# Mutational analysis of a minibinder against Csx16

## Sequences and binding site

The target is the CRISPR-associated protein Csx16 from Methanothermobacter: MCFWVCWWCLNLSYIVRRNNSIRGDFMCNEMDNGRIYIITRHQSTVHWILAKLNGKGLDRDVFVTGHLSNEMMLRMRKGDIVYGILPIHLIRRLLRKGVEYFHVVLPHVPYELRGKELTLKQVKEFGGQIWKIDDIKCFKV

The starting design is a 66-residue minibinder: SRREAERLLEQIEKSEDIVRVKDLVKDLVRVLERMPEKEAERIALRAMRILARKMKKGGMFYFRNQ

Modelled complex:
């Protein structure tokens, strides 16, 4: 059984079929804990992060998006968690809101592969790391 | 009702906030459950196509640990 399930695919397919099959968790109750956001356009990075989260008492909704919109920035609150490779000014805004930010680092990516989609194996081979960023001090010049 | 479902579809299509999309889909499912089977099926299929586009173009996914 897949550990992570795409929630809306299950709920909409239920409506299409309306047979006697067991209805999954179609009624999504609000969770008390903050949300996890994975912000990347790279599916390999998403899968890698999900694998790192697996089996760790996960009681949080996980939202994946390739783009961090202003609407989402306004929604994020203290207790939320973000994984990604965001620009410094956005990271600083998240930290000021009390959002925890985890930066995805790929320190050994060969020059010719930079900016390209990586496989999950390549993410691991190139020394993929996650750094928690607690503070950023910036001074306008 | 059908009017309410159509309104929700429009809001889903326009939203760039995946948390709002999740909530809108939840509301849509509840509306569709009260509709005649054939009409609900048509609207659900339209919703699935919109969401497939958001997943492909926007990278939007919602996962809940079961």
């Amino acid at each position: 059984m897949c550990f992570w399930v795409c929630w809306w695919c299950l709920n909409l397919s239920y409506i299409v079929r309306r047979n006697n099959s067991i209805r999954g968790d179609f009624m999504c109750n609000e969770m008390d804990n903050g949300r996890i956001y994975i912000i990347t356009r790279h599916q390999s990075t998403v899968h890698w992060i999900l694998a790192k989260l697996n089996g760790k008492g996960l009681d949080r909704d996980v939202f994946v998006t390739g783009h961090l919109s202003n609407e989402m920035m306004l929604r994020m609150r203290k207790g939320d968690i973000v994984y990604g490779i965001l620009p410094i000014h956005l990271i600083r805004r998240l930290l000021r809101k009390g959002v925890e930010y985890f930066h995805v680092v790929l320190p050994h990516v060969p020059y010719e592969l930079r900016g390209k989609e990586l496989t999950l194996k390549q993410v691991k081979e190139f020394g993929g790391q996650i750094w928690k960023i607690d503070d950023i001090k910036c001074f306008k010049v | 009702s059908r009017r309410e479902a159509e309104r929700l579809l429009e809001q889903i299509e326009k939203s760039e906030d995946i948390v709002r999309v999740k909530d809108l889909v939840k509301d849509l499912v509840r509306v569709l459950e009260r509709m005649p089977e054939k009409e609900a099926e048509r609207i659900a299929l339209r919703a699935m196509r919109i969401l497939a586009r958001k997943m492909k173009k926007g990278g939007m996914f919602y996962f809940r640990n079961q």

All structures and outcomes here are computed rather than measured, with each effect reflecting how a predicted interface is rated.

In the starting model, the binder meets the target in three neighboring areas. Binder D17, I18 and V19, at the entrance to helix 2, sit against a patch that includes target Y37, F63, M72 and R75. Further along, binder helices 2 and 3 cover a hydrophobic stretch formed by target W7, W8, L12, I15 and V16. The binder's C-terminal strand, from F61 to N65, makes backbone hydrogen bonds with target W7, V62 and V64 and lays aromatic side chains on the surrounding surface.

All mutations are in the binder. Each design is built from, and compared with, the current lead, which is initially the starting design.

## K57E+F61Y

The double mutation K57E+F61Y is predicted to be helpful. Binder position 57, in helix 3, has no stable contact with the target as either lysine or glutamate. On the strand, F61 rests against target V64 and shares a backbone hydrogen bond with it. Y61 keeps both interactions and also reaches target Q43.

Tyrosine preserves the ring while adding a polar tip, which plausibly suits a site between a valine and a glutamine. However, neither mutation is tested alone, so the gain belongs to the pair. This design becomes the current lead.

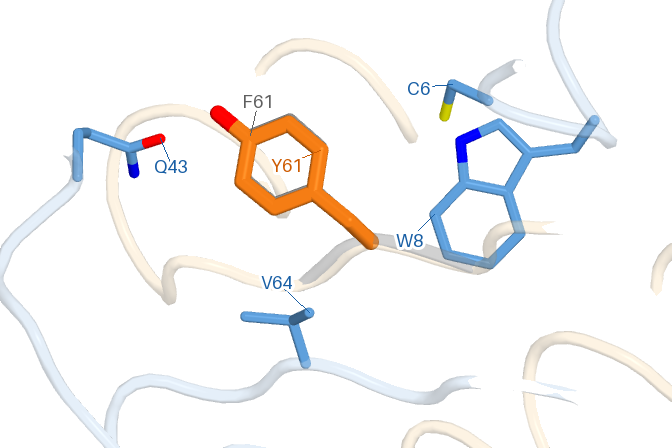
Binder mutation F61Y, with the old side chain in gray, the new one in orange, and target C6, W8, Q43 and V64 in blue. These views use one predicted model apiece and draw its polar contacts as dashes; the description keeps to bonds found in a majority of the models.

## K22F+M60H

With K22F+M60H, predicted affinity falls sharply. In the current lead, K22 of helix 2 lies against target W7 and F63, while M60, in the loop before the strand, only grazes target W8, V64 and T65. The variant cannot be placed reliably on the target, so its contacts are unknown.

A rigid ring may not fit where the flexible lysine does, even among aromatic neighbors, but the histidine could also be responsible. Neither mutation is retained.

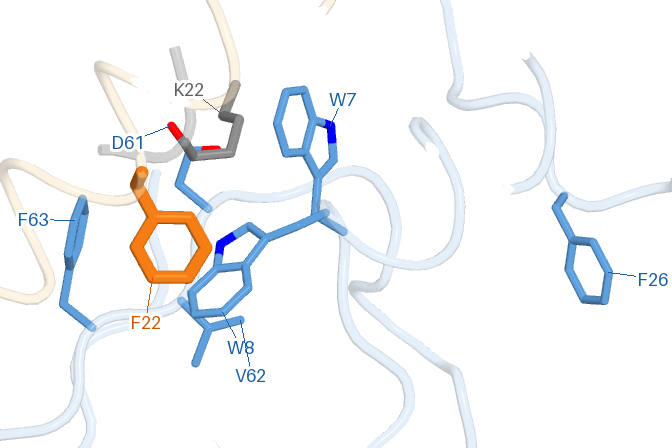
Binder mutation K22F among target W7, W8, F26, D61, V62 and F63.

## V19L+M48F

The V19L+M48F design underperforms in silico. At the start of helix 2, V19 contacts target R35, Y37, F63 and R75; the longer leucine gives up R35 and touches target M72 instead. In helix 3, position 48 rests on target L12 as either methionine or phenylalanine.

Nearby, binder D17 trades its salt bridge with target R75 for a hydrogen bond to target S69. Binder K22 and V25 both leave target W7, and K22 approaches the like charge of target R35. These shifts suggest that added bulk displaces helix 2, although the two mutations cannot be separated. The current lead stands.

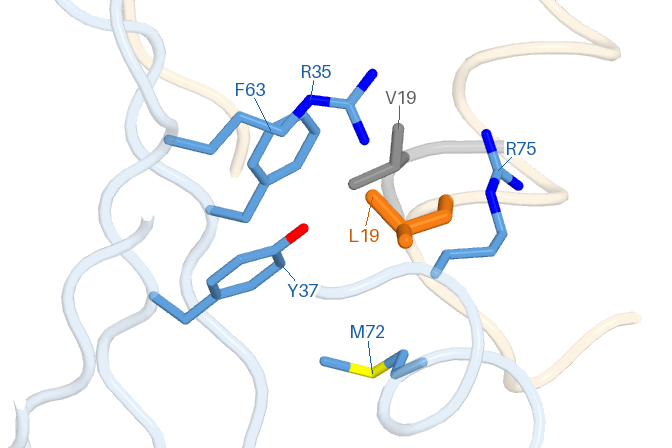
Binder mutation V19L beside target R35, Y37, F63, M72 and R75.

## E16D

E16D is predicted to be harmless, with essentially no change from the current lead. This loop glutamate only brushes target S69 and M72, and the shorter aspartate has similarly marginal contact with target H67 and S69. A few packing contacts shift elsewhere. The tolerance is consistent with a peripheral position that keeps its charge. The mutation is not carried forward.

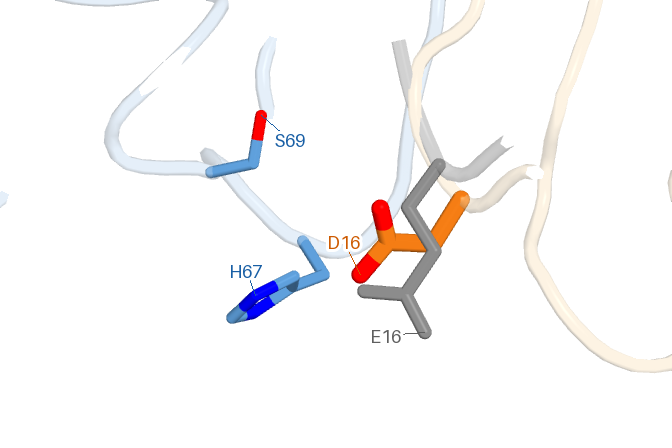
Binder mutation E16D near target H67 and S69.

## Y61S+Y62F

For Y61S+Y62F, the predicted effect is strongly negative. In the current lead, binder Y61 contacts target Q43 and V64. Binder Y62 nestles among target W7, W8, D61 and F63, with a hydrogen bond to D61 and backbone pairing to W7.

No dependable model of the variant complex emerges. Serine removes the ring at position 61, and phenylalanine removes the hydroxyl that probably bonds to target D61. Either loss, or both, could loosen the strand. Both tyrosines stay.

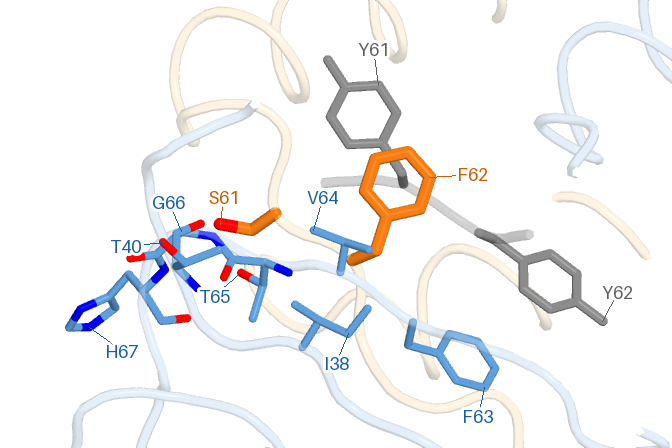
Binder mutations Y61S+Y62F, overlaid on the earlier design's pose, with target I38, T40 and F63 through H67.

## D17L

D17L is predicted to be very harmful. Binder D17, in the loop before helix 2, touches target E71, M72 and R75 and forms a salt bridge with the arginine. Leucine would remove the repulsion from target E71 and might suit the methionine, but it cannot form the salt bridge.

The variant's binding mode is unresolved, so the importance of that charge pair is an inference. The current lead keeps D17.

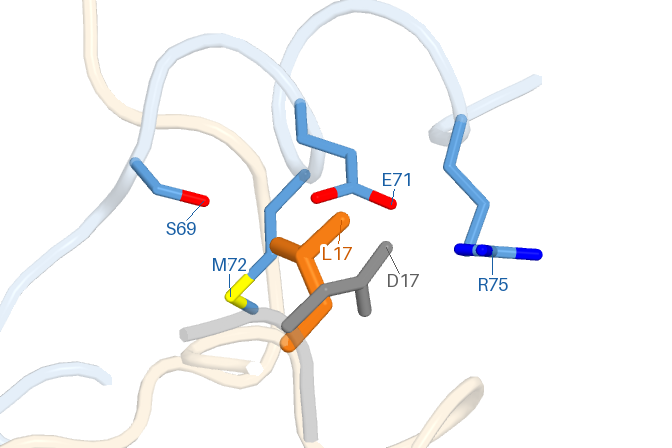
Binder mutation D17L, superimposed on the earlier design's pose, with target S69, E71, M72 and R75.

## F63Y

Predicted affinity rises with F63Y. The binder's phenylalanine, midway along the strand, lies against target W4, V5, C6, L50 and V64, while its backbone pairs with target V62. Tyrosine keeps the same partners and shows no new hydrogen bond, so the contacts do not explain the gain. The F63Y design becomes the current lead.

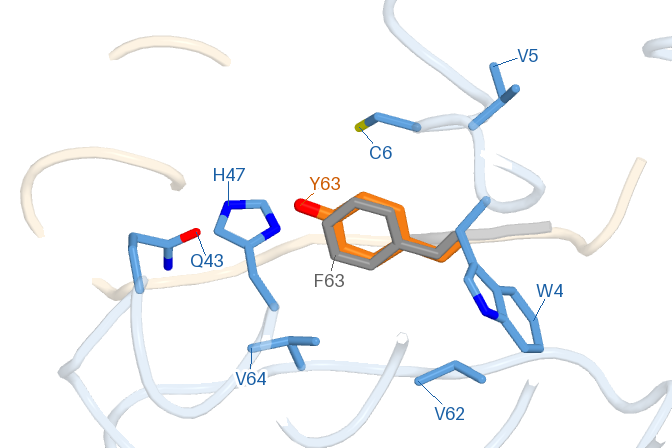
Binder mutation F63Y surrounded by target W4, V5, C6, Q43, H47, V62 and V64.

## A40L+L51F

The A40L+L51F design underperforms by a wide margin in silico. Both positions are in helix 3, where A40 only skims target I15 and R18, and L51 rests on target W8. The variant has no trustworthy placement on the target.

Both mutations add bulk, which may crowd the interface or disturb the packing between the binder's own helices. Their separate effects are unknown, and neither is retained.

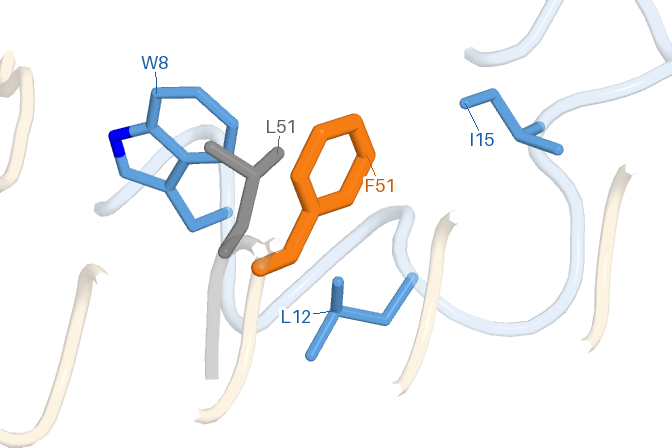
Binder mutation L51F near target W8, L12 and I15.

## R64S

The predicted effect of R64S is negative. On the binder strand, R64 pairs its backbone with target V5, leans on target W7 and forms a salt bridge with target D61. Serine makes only glancing contact with these residues. Helix 2 is also affected: the salt bridge from binder K22 to target E30 disappears, as does the contact between binder V29 and target M27.

Arginine probably suits this position because it offers both a long chain to lie along the tryptophan and a positive charge for the aspartate. R64 is kept.

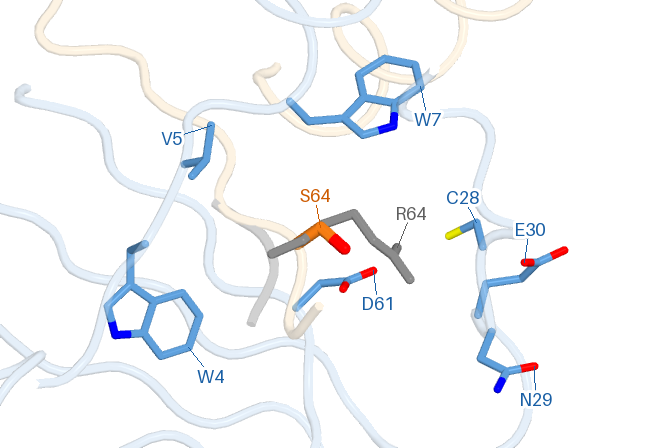
Binder mutation R64S with target W4, V5, W7, C28, N29, E30 and D61.

## L45G

L45G outperforms the current lead in silico. In helix 3, L45 lies against target V16, whereas glycine makes no lasting contact with the target. Elsewhere, binder V25 moves from target W7 to F26, and binder K26 gains contact with target F26 and M27. Binder L32 leaves target I15, and binder E41 leaves target V16.

Glycine usually destabilizes a helix and adds no packing of its own, so the benefit is probably indirect. Removing the leucine may let this part of the target settle differently, bringing its F26 and M27 against binder helix 2. This design becomes the current lead.

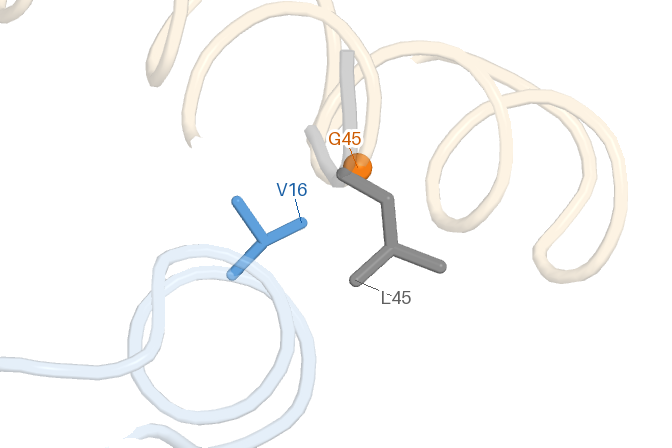
Binder mutation L45G beside target V16.

## V19Q

Predicted affinity falls steeply with V19Q. The valine in helix 2 sits against target R35, Y37, F63 and R75. Glutamine forms hydrogen bonds to Y37 and R75 but keeps close packing only with F63 and R75. In the adjacent loop, binder E16 loses its backbone hydrogen bond to target S69, and binder D17 no longer lies against target E71 and R75.

The new hydrogen bonds apparently do not make up for the lost packing and the disturbed loop. Together with V19L+M48F, this suggests that the site suits a compact hydrophobic residue. V19 stays.

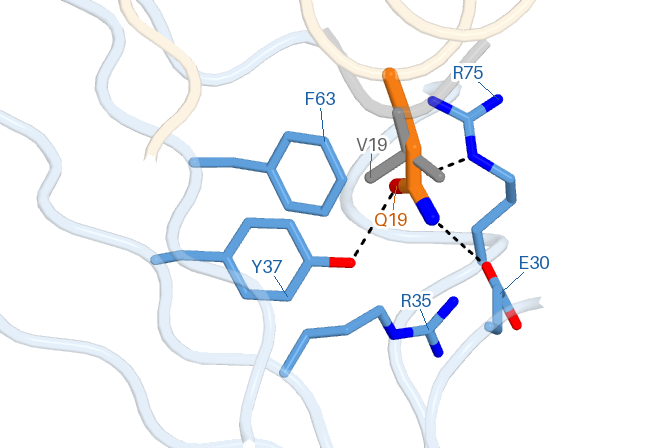
Binder mutation V19Q among target E30, R35, Y37, F63 and R75.

## D17Q

For D17Q, the predicted effect is strongly negative. The loop aspartate again contacts target E71, M72 and R75, but the variant's position on the target is too uncertain to assign contacts. Glutamine is polar, yet longer and uncharged, so the result suggests that hydrogen-bonding ability alone cannot replace the salt bridge to target R75. The mutation is dropped.

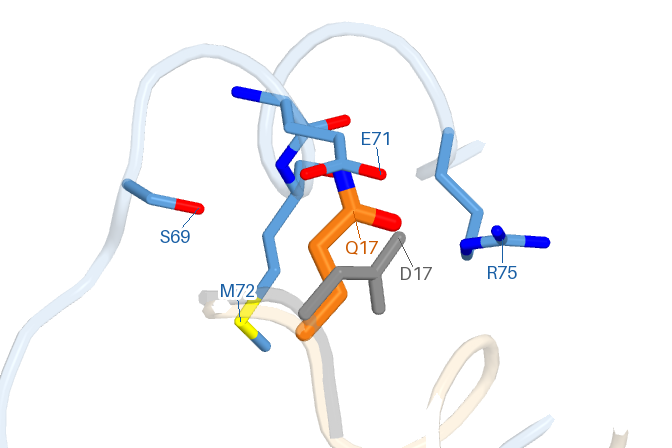
Binder mutation D17Q, overlaid on the earlier design's pose, with target S69, E71, M72 and R75.

## D17M

D17M is predicted to be very harmful. A flexible methionine could in principle take over the aspartate's packing against target M72, but it offers no charge to target R75. No reliable complex is obtained, as with leucine, and flexibility does not appear to compensate. The current lead is unchanged.

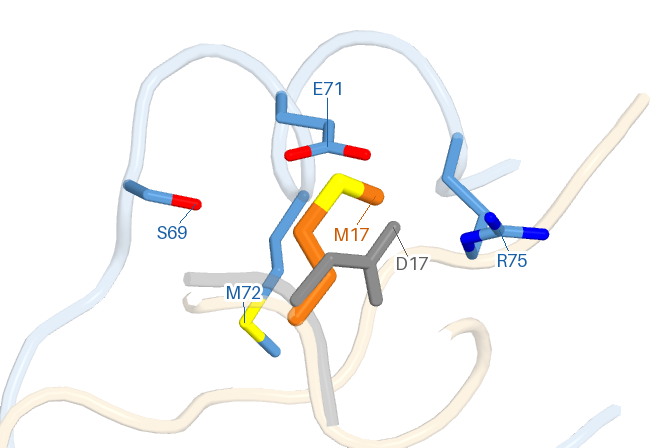
Binder mutation D17M, placed on the earlier design's pose, with target S69, E71, M72 and R75.

## D17Y

The D17Y design greatly underperforms in silico. Tyrosine can stack against an arginine, but here no credible binding mode emerges to replace the aspartate's salt bridge with target R75. Aliphatic, polar and aromatic replacements all fare poorly, which points to a need for aspartate's negative charge, its small size, or both. Aspartate also often caps the start of a helix, so it may help to shape the binder itself. D17 is retained.

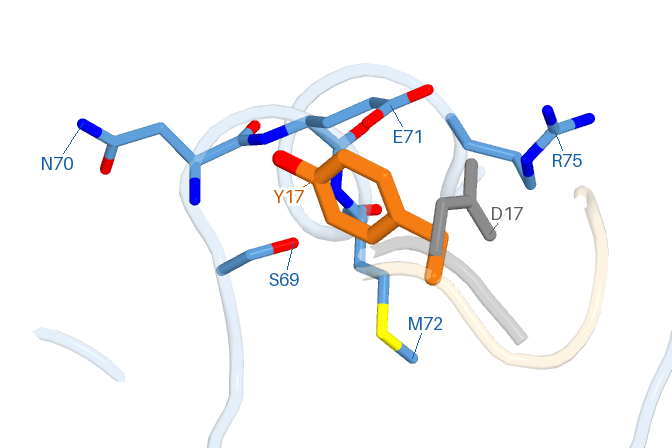
Binder mutation D17Y, superimposed on the earlier design's pose, with target S69, N70, E71, M72 and R75.

## E33K+M60F

With E33K+M60F, predicted affinity falls sharply. In helix 2, E33 touches target V16 and forms a salt bridge with target R23; lysine loses both and meets target I22 instead. In the loop, M60 makes a backbone hydrogen bond to target W8, whereas phenylalanine lacks that bond and rests on target T65. Binder V29 also leaves target V16 and M27, and binder R30 leaves M27.

Reversing a charge beside an arginine may push this end of helix 2 away. However, both designs that replace M60 fare poorly, so the loop mutation could also contribute. Neither is carried forward.

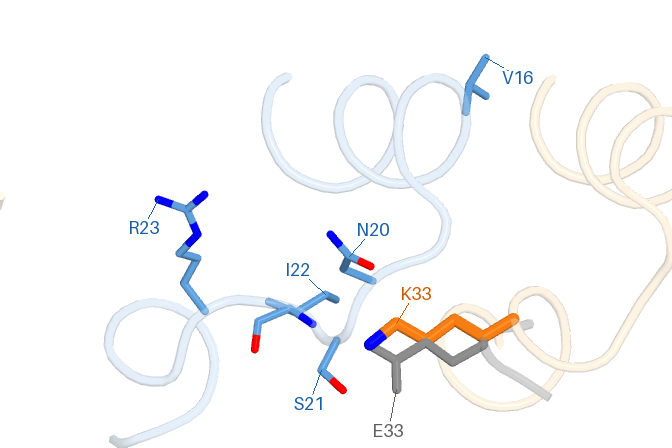
Binder mutation E33K near target V16, N20, S21, I22 and R23.

## Y63F

Y63F is predicted to be harmless, performing about as well as the current lead. On the strand, both rings contact target W4, C6, V46, L50 and V64, and backbone pairing with target V62 persists. Only the contact with target V5 is lost.

The hydroxyl therefore seems dispensable in this background, and the earlier gain from F63Y may depend on context or reflect variation between predictions. The current lead keeps Y63.

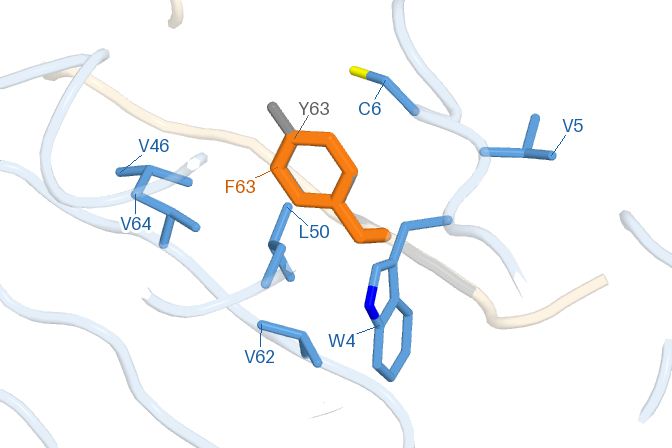
Binder mutation Y63F surrounded by target W4, V5, C6, V46, L50, V62 and V64.

## Final design

The best design in the series carries L45G+K57E+F61Y+F63Y. It far outperforms the starting design in silico, and its interface is modelled with confidence.

Its sequence is: SRREAERLLEQIEKSEDIVRVKDLVKDLVRVLERMPEKEAERIAGRAMRILARKMKEGGMYYYRNQ

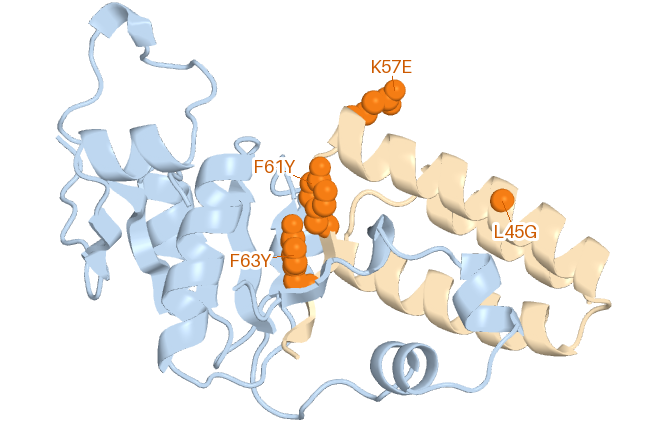
The final complex, with the target in pale blue, the binder in pale orange, and the side chains that differ from the starting design as orange spheres.

## What the predictions favor against Csx16

The predictions favor a binder strand that pairs its backbone with the target and carries aromatic rings at positions 61 to 63. In the final model, binder Y61 reaches target Q43 and binder Y62 hydrogen-bonds to target D61, while position 63 accepts either tyrosine or phenylalanine against target W4, L50 and V64. Arginine at position 64 supplies a long, positive side chain for target W7 and D61.

At the entrance to helix 2, the models prefer aspartate at position 17, facing target R75, and a compact hydrophobic residue at 19. Position 16 tolerates either acidic residue. Binder I18, V21, V25, L51 and M55 provide nonpolar cover for target W8, and binder K22 and E33 pair with the opposite charges of target E30 and R23. At position 45, glycine is favored over leucine.

The single mutations argue against larger, uncharged residues at 17, glutamine at 19 and serine at 64. The double mutations, less conclusively, argue against added bulk on the helices, charge reversal at 33, replacement of M60, and removing the ring at 61 together with the hydroxyl at 62.